Side-chain changes in an antibody Fv directed at a YopX domain protein

The target was a YopX protein domain-containing protein, possibly represented here by a single domain.

Target sequence: MYGWIITRDVLFEKGDHSEAETEKIGTMGGHNTTFSKEEILKGVAFQMYDDDMNLYYEGKIVGDYDGFEPLDDFGMPNAGCTSIWYNGKQL

Starting antibody Fv: VH: QVQLVESGGGLVKPGGSLRLSCAASGFTFGVLKVNWVRQAPGKGLEWVGRIKSKPLGYTTDHAAPVKGRFAISRDDSENTLYLQMNSLKTEDTAVYYCTTGIALILGGERRLVKVWGQGTMVTVSS VL: DIQMTQSPSSLSASVGDRVTITCRAGQSVDILLNWYQQKPGKAPKLLIYAASNLQSGVPSRFSGSGSGTDFTLTISSLQREDFATYYCQQKRSPYSFGGGTKVEIK

Backbone model:
Amino acid sequence: MYGWIITRDVLFEKGDHSEAETEKIGTMGGHNTTFSKEEILKGVAFQMYDDDMNLYYEGKIVGDYDGFEPLDDFGMPNAGCTSIWYNGKQL
Amino acid sequence: QVQLVESGGGLVKPGGSLRLSCAASGFTFGVLKVNWVRQAPGKGLEWVGRIKSKPLGYTTDHAAPVKGRFAISRDDSENTLYLQMNSLKTEDTAVYYCTTGIALILGGERRLVKVWGQGTMVTVSS
Amino acid sequence: DIQMTQSPSSLSASVGDRVTITCRAGQSVDILLNWYQQKPGKAPKLLIYAASNLQSGVPSRFSGSGSGTDFTLTISSLQREDFATYYCQQKRSPYSFGGGTKVEIK
Repeated sequence: MYGWIITRDVLFEKGDHSEAETEKIGTMGGHNTTFSKEEILKGVAFQMYDDDMNLYYEGKIVGDYDGFEPLDDFGMPNAGCTSIWYNGKQL
Repeated sequence: QVQLVESGGGLVKPGGSLRLSCAASGFTFGVLKVNWVRQAPGKGLEWVGRIKSKPLGYTTDHAAPVKGRFAISRDDSENTLYLQMNSLKTEDTAVYYCTTGIALILGGERRLVKVWGQGTMVTVSS
Repeated sequence: DIQMTQSPSSLSASVGDRVTITCRAGQSVDILLNWYQQKPGKAPKLLIYAASNLQSGVPSRFSGSGSGTDFTLTISSLQREDFATYYCQQKRSPYSFGGGTKVEIK
């Protein structure tokens, strides 16, 4: 059981916004999670990057996680992120 | 399963035009940056250009020798990358490959994969 | 555009030899450098990404090092299947390849 939330969307900050594009801040994910948004926001910070080391997203995670969950659940399928970082180190 | 297939190569005269296609299958194409790379017969690899994904605004960048002559586009609904080549020169003669940025493939184990096509030959000759 | 100088352009070696190939960038590319192997008639294959990360399925005799402007690919003990042409590519757009190094059997 784990939960994560997106707290920064660098693609939206830098991108051209069509009516169909929305900022991803506040997007939540997890597995069998009962964590509230407030609890997840107090979690461990992560950053997700593409293969050219451009930052795309920041977020927070709580619960029983191995660390790849935000990347596999969201970063890769949504925007093609290839790495996730914790405390300045790539997982 | 994971595959890129180029098509549209052939013989064209200097000053002519040609459009290459690259069909993707077996992975999520729409979230990846995608590149064209060429190789003249007996020569090294040369990057031609790249188009970014929809979340990155479909922006493009090209190598200096092809700027203004080549245009990259994509159709994510058809999982297809295109290269429009105009004002062709004999020095554009090469095998043209499409290739992805590194893709994260999930299926059993997590893998980072750079997918390449087999290439299509373009010959620019009088 | 960032110029990549790869050396040597070719070399001859025997099975079991240690082989070193270098690339120098005209300006810093940080760690944004890949190494590729290409055999005749085939598309290139990624060996090393981000200067030193070994791609899954690539034998551990391959290694990469360097940052900034100077990068090295090392094959610690050359095998018969390693006779190929090797390319570096810098990944600070616009991208560019080195000129290649052909590794031939002695």

All structures and binding effects described here came from computation, and none was measured. Numbering is sequential along each chain, and residues without a heavy-chain or light-chain label belong to the target.

The site was acidic, with hydrophobic patches. In the starting model, a loop bearing Asp50, Asp51 and Asp52 met heavy-chain Lys33, while light-chain Lys91 and Tyr95 also engaged Asp52. Heavy-chain CDR-H3 lay against the helical residues Phe68, Leu71, Asp72 and Met76, and CDR-H2 touched Leu11 and Tyr56. Each trial modified the working design, meaning the best one found up to that point.

Trial 1. Heavy-chain L56N, G57R and I102L were predicted to render the binder more potent. In CDR-H2, heavy-chain Asn56 traded the leucine's packing on Leu11 and Tyr56 for a hydrogen bond to Tyr56. Where glycine had made no lasting contact, heavy-chain Arg57 hydrogen-bonded to the Leu11 backbone, lay against Gly15 and formed a salt bridge with Glu21. Heavy-chain Leu102 contacted Asp51 as isoleucine had. The new polar contacts plausibly helped, though no change was tested alone. All three were carried forward.

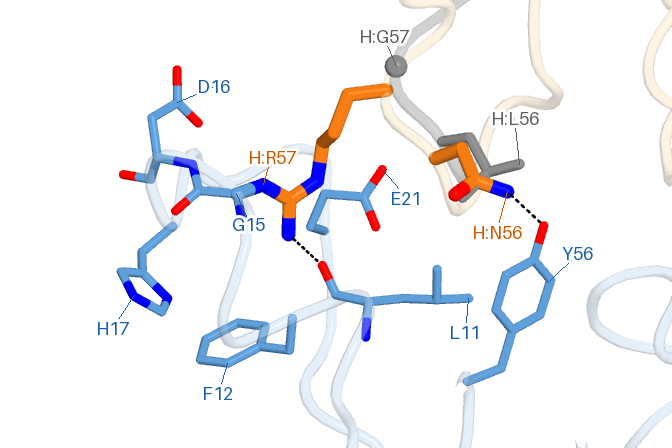
Heavy-chain G57R and L56N near Leu11, Glu21 and Tyr56, with old side chains gray, new ones orange and target residues blue. Throughout, dashed lines are the polar contacts of just the one model drawn; the text follows the consensus of the predictions, so the two can differ.

Trial 2. The affinity of the heavy-chain L102Y and L106K variant probably sank far below that of the working design. These CDR-H3 leucines had rested on Asp51 and on Asp72 and Met76, respectively. The variant could not be placed reliably on the target, so whether the bulky ring or the added charge was responsible remained unknown. Neither change was kept.

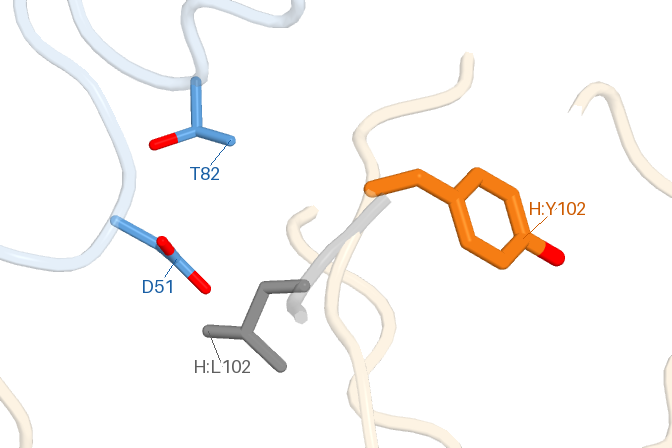
Heavy-chain L102Y with Asp51 and Thr82.

Trial 3. With heavy-chain K33M and light-chain Y95D in place, the binder was expected to underperform the working design by a wide margin. In CDR-H1, heavy-chain Met33 still lay against Asp50, Asp51 and Asp52, but could not form the lysine's salt bridges. Light-chain Asp95, in CDR-L3, lost the tyrosine's hydrogen bond and packing with Asp52. The binder shifted, and heavy-chain Arg50 paired with Asp52. Removing a positive charge and adding a negative one beside an acidic loop probably outweighed that gain, and both changes were discarded.

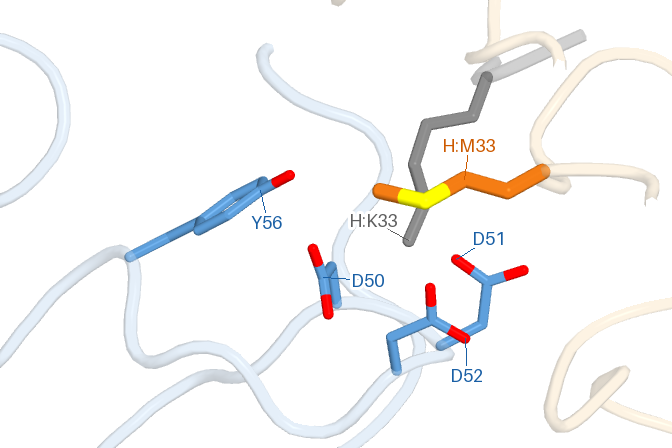
Heavy-chain K33M beside Asp50, Asp51 and Asp52.

Trial 4. For heavy-chain P55N and L104G, the prediction was much weaker binding. In CDR-H2, heavy-chain Asn55 exchanged the proline's packing on Ala79 for a hydrogen bond to the Asn78 backbone. In CDR-H3, heavy-chain Gly104 only grazed Met76, whereas leucine had covered both Leu71 and Met76. Heavy-chain Leu106 also lost Met76. One likely cost was the uncovering of this hydrophobic patch. The working design stood.

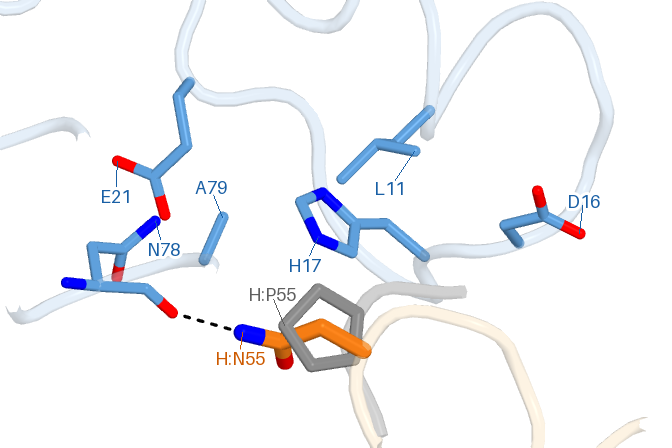
Heavy-chain P55N near Asn78 and Ala79.

Trial 5. Computed affinity after heavy-chain N56K and L104R was greatly reduced. Heavy-chain Lys56 packed against Leu11 and Tyr56 but gave up the asparagine's hydrogen bond. Heavy-chain Arg104 retained contact with Leu71 and Met76 and added a salt bridge to Asp72, while heavy-chain Arg110 gained one to Asp66. The contacts did not readily explain so large a loss, although placing charges against nonpolar surfaces may have been costly. Both changes were dropped.

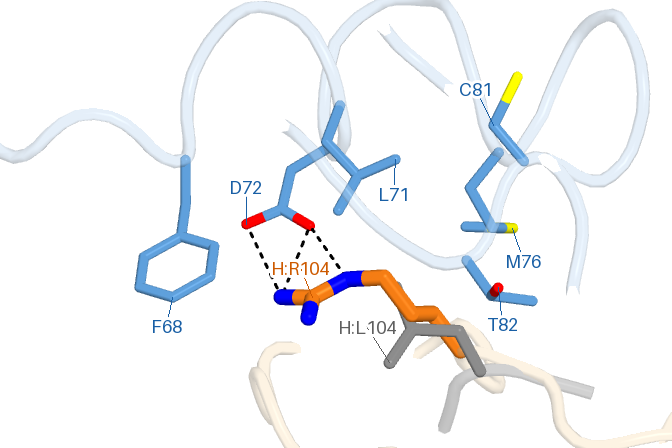
Heavy-chain L104R near Leu71, Asp72 and Met76.

Trial 6. Heavy-chain N56R, L102I and L104V rendered the modelled binder far less potent. Heavy-chain Arg56 left Tyr56, touching Leu11 and pairing with Asp16. The binder moved: heavy-chain Ile102 lost Asp51, the shorter heavy-chain Val104 held neither Leu71 nor Met76, and heavy-chain Leu106 came away from Asp72 and Met76. Isoleucine had reached Asp51 in the starting design, so its detachment here probably depended on the accompanying changes. None was retained.

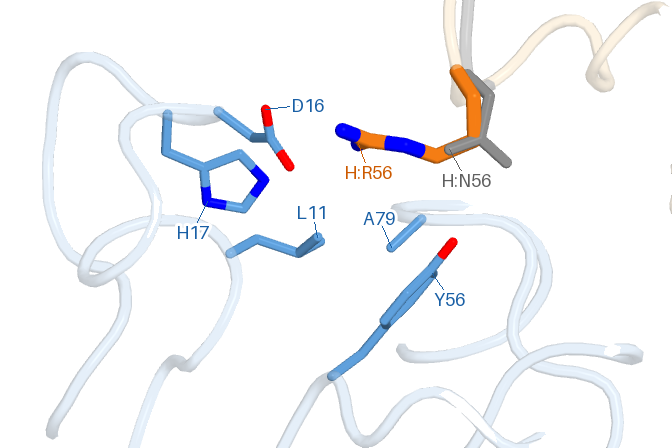
Heavy-chain N56R near Leu11, Asp16 and Tyr56, with the old binder laid onto the new pose.

Trial 7. The variant with heavy-chain L102F and R110K and light-chain Y95D probably fell far below the working design in affinity. Heavy-chain Phe102 lost the backbone hydrogen bond to Asp51 and merely brushed that residue and Thr82. Heavy-chain Lys110 preserved the salt bridge to Asp72, but not the arginine's packing on Phe68. Light-chain Asp95 again failed to engage Asp52, and the remaining CDR-H3 leucines lost helix contacts. With losses so widespread, no single cause could be assigned, and the variant was set aside.

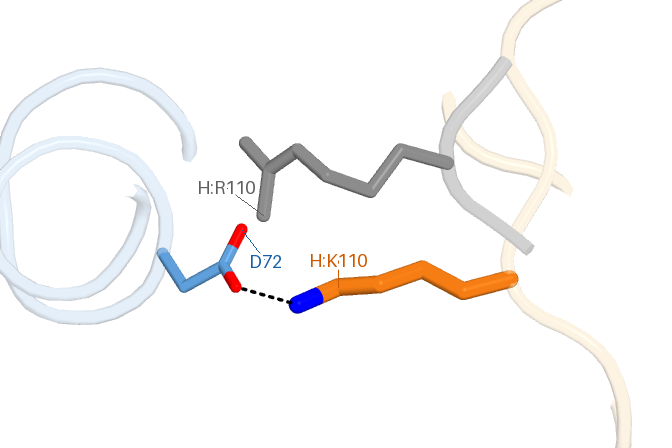
Heavy-chain R110K and Asp72, with the old binder laid onto the new pose.

Trial 8. With heavy-chain K33R, L106E and R110L in place, the binder was predicted to fall far short of the working design. No dependable pose emerged. Arginine preserved the charge that had faced the aspartate loop, though in a bulkier form. The other changes put an acid where leucine had touched Asp72 and removed that aspartate's salt-bridge partner, so repulsion was a reasonable suspicion. The working design was unchanged.

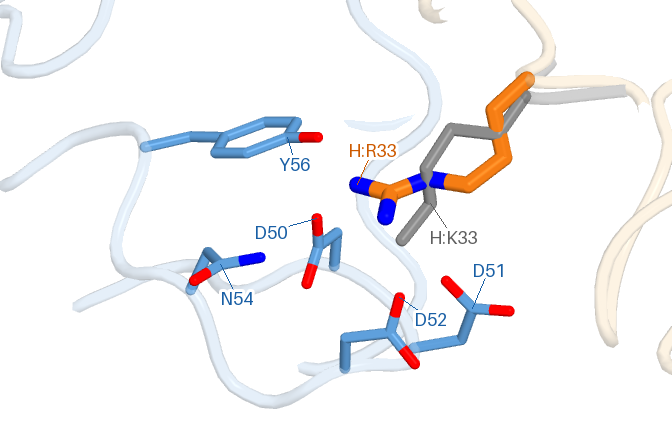
Heavy-chain K33R near Asp50, Asp51 and Asp52, with the variant laid onto the earlier design's pose.

Trial 9. Heavy-chain K52T and L102K pointed to likely worse binding. The threonine, in CDR-H2, lost the lysine's marginal contact with Asn54. Heavy-chain Lys102 kept the packing and backbone hydrogen bond to Asp51 but formed no salt bridge, and heavy-chain Lys33 lost its own to that residue. Heavy-chain Leu112 gained Met76, while contacts with Leu71 and Asp72 lapsed elsewhere in CDR-H3. The relocated charge apparently offered little, and neither change was adopted.

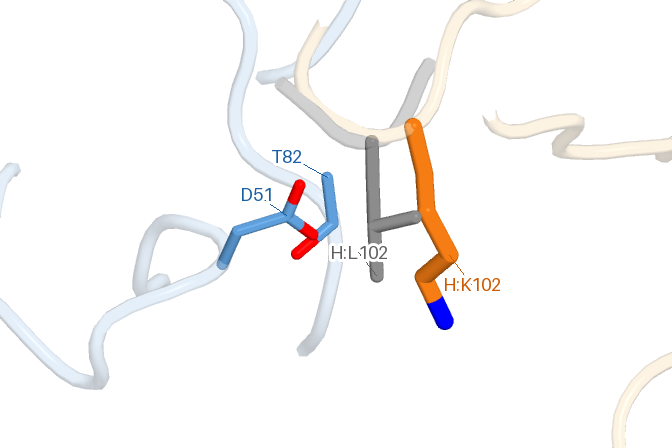
Heavy-chain L102K with Asp51 and Thr82.

Trial 10. Predicted affinity after heavy-chain L102F and L104R was reduced. This time heavy-chain Phe102 kept the leucine's contacts with Asp51, showing that a ring could fit. Heavy-chain Arg104 paired with Asp72 and touched Met76, but lost Leu71, and heavy-chain Leu106 lost Met76. As in trial 5, heavy-chain Arg110 reached Asp66, yet the extra salt bridges brought no net benefit, perhaps because a charge suited the hydrophobic patch poorly. Both leucines stayed.

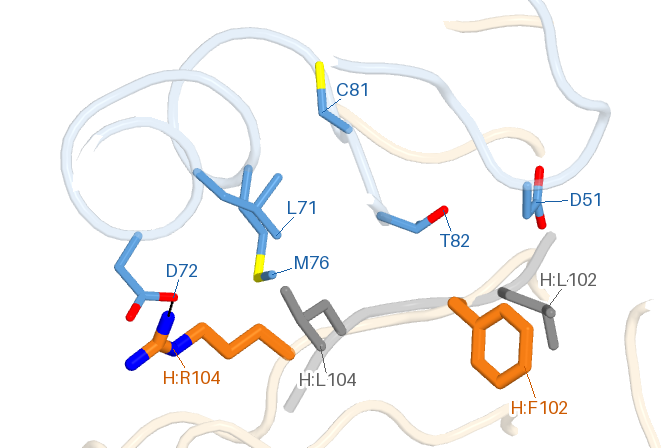
Heavy-chain L104R and L102F near Asp51, Leu71, Asp72 and Met76.

Trial 11. Heavy-chain R110S and light-chain K91A were expected to render the binder far less potent. The original side chains had formed salt bridges with Asp72 and Asp52, respectively, and the arginine had also leaned on Phe68. The variant's position on the target was uncertain. Small, neutral replacements presumably weakened the hold on both acidic regions at once. They were not kept.

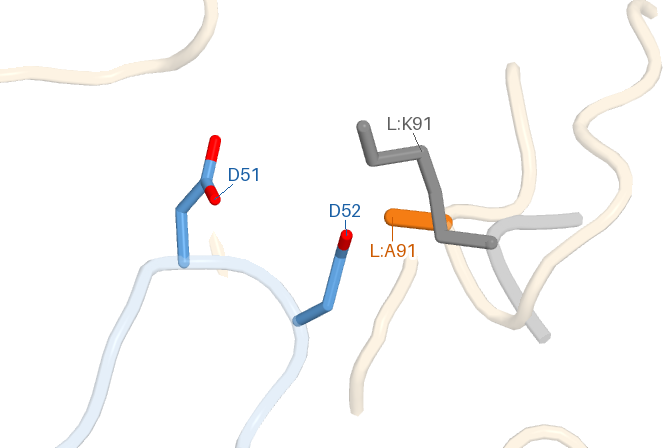
Light-chain K91A beside Asp51 and Asp52.

Trial 12. The affinity of the heavy-chain S53K and light-chain L32N variant probably dropped below that of the working design. Where serine had grazed Ala79, heavy-chain Lys53 packed on Tyr56 and hydrogen-bonded to it and to the Ala79 backbone. In CDR-L1, light-chain Asn32 still touched Met53 but replaced packing on Asp52 with a hydrogen bond to its backbone. The new bonds may not have repaid the cost of stripping water from polar groups. The pair was discarded.

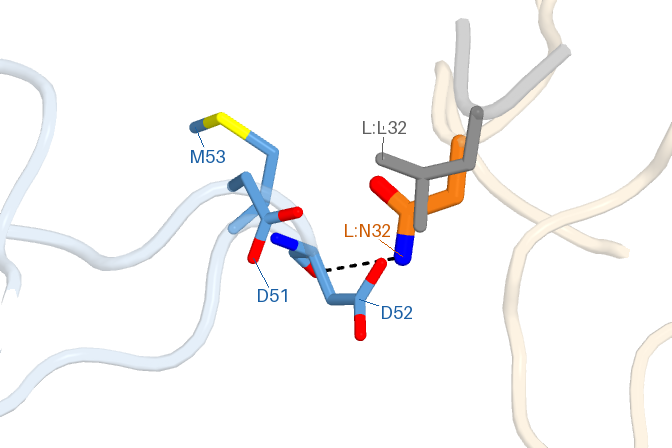
Light-chain L32N beside Asp52 and Met53.

Trial 13. With heavy-chain L32T and A103F in place, the binder was predicted to outperform the working design. Heavy-chain position 32, in CDR-H1, made no persistent target contact before or after. In CDR-H3, heavy-chain Phe103 just reached Thr82, which alanine had not. So light a touch hardly explained the gain, and an effect on loop shape was possible. Both changes were carried forward.

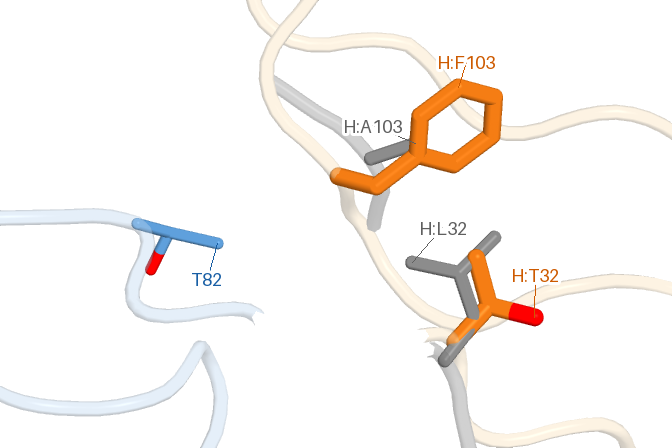
Heavy-chain A103F and L32T with Thr82.

Trial 14. Heavy-chain L106P with light-chain R92K and P94L likely made no difference to binding. Heavy-chain Pro106 lost the leucine's contact with Asp72 but kept Met76, suggesting that a compact nonpolar residue could suffice there. The two CDR-L3 positions remained clear of the target. With no advantage, the changes were left out.

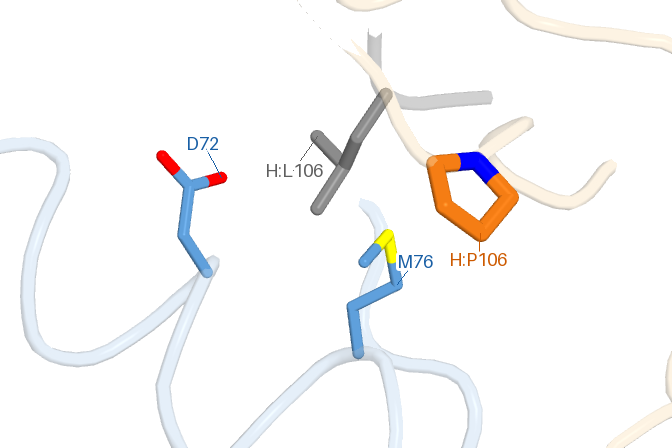
Heavy-chain L106P near Asp72 and Met76.

Trial 15. Modelled affinity after heavy-chain P55A and light-chain D30G was improved. Heavy-chain Ala55 packed on Ala79 as proline had, and nearby heavy-chain Arg57 regained packing against Glu21. Light-chain position 30, in CDR-L1, made no lasting contact in either form. A more flexible CDR-H2, or less negative charge facing an acidic target, might have helped, but the two were not separated. Both changes were kept.

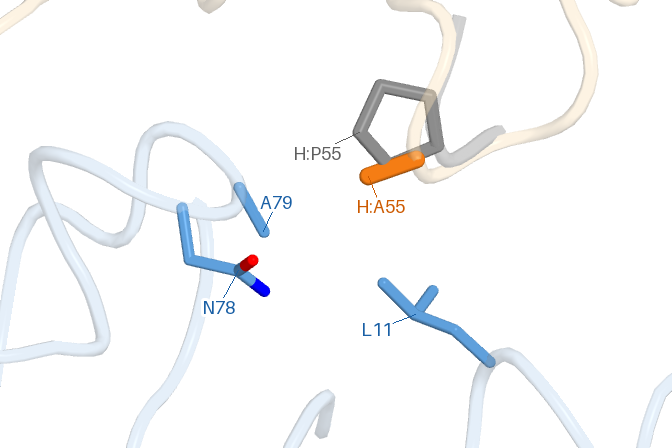
Heavy-chain P55A near Leu11, Asn78 and Ala79.

The best design overall combined heavy-chain L32T, P55A, L56N, G57R, I102L and A103F with light-chain D30G. It was predicted to bind far better than the starting design, through a confidently modelled interface.

Final sequence: VH: QVQLVESGGGLVKPGGSLRLSCAASGFTFGVTKVNWVRQAPGKGLEWVGRIKSKANRYTTDHAAPVKGRFAISRDDSENTLYLQMNSLKTEDTAVYYCTTGLFLILGGERRLVKVWGQGTMVTVSS VL: DIQMTQSPSSLSASVGDRVTITCRAGQSVGILLNWYQQKPGKAPKLLIYAASNLQSGVPSRFSGSGSGTDFTLTISSLQREDFATYYCQQKRSPYSFGGGTKVEIK

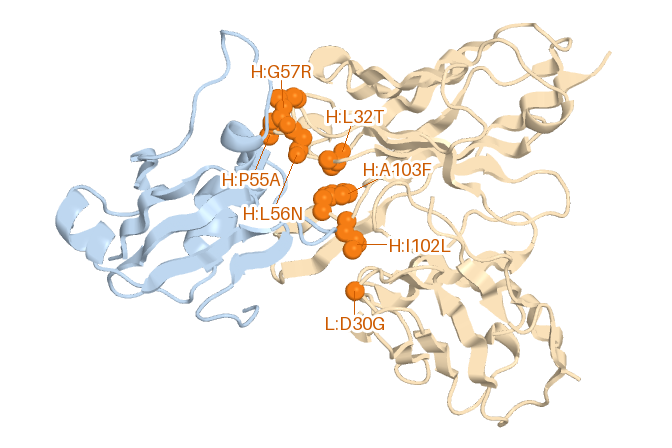
The whole final complex, with the target pale blue, the binder pale orange and side chains that differ from the start as orange spheres.

Because changes were always made in groups, individual preferences remained inferences. The predictions favored positive charge at heavy-chain Lys33 and light-chain Lys91 against the Asp50 to Asp52 loop, supported by a hydrogen bond from light-chain Tyr95 and packing from light-chain Leu32 and heavy-chain Leu102. On the helical surface, they favored heavy-chain Leu104 over Leu71 and Met76, leucine or proline at heavy-chain position 106, and heavy-chain Arg110 spanning Phe68 and Asp72. In CDR-H2, they favored small heavy-chain Ala55 against Ala79, neutral, polar heavy-chain Asn56 bonded to Tyr56, and long heavy-chain Arg57 reaching Leu11 and Glu21.

The predictions disfavored removing the established salt bridges, placing acids beside the target's aspartates, shortening heavy-chain Leu104, and introducing charges at heavy-chain positions 56, 102, 104 or 106. Acidic as the site was, the modelled designs generally fared best with its hydrophobic patches covered by nonpolar side chains.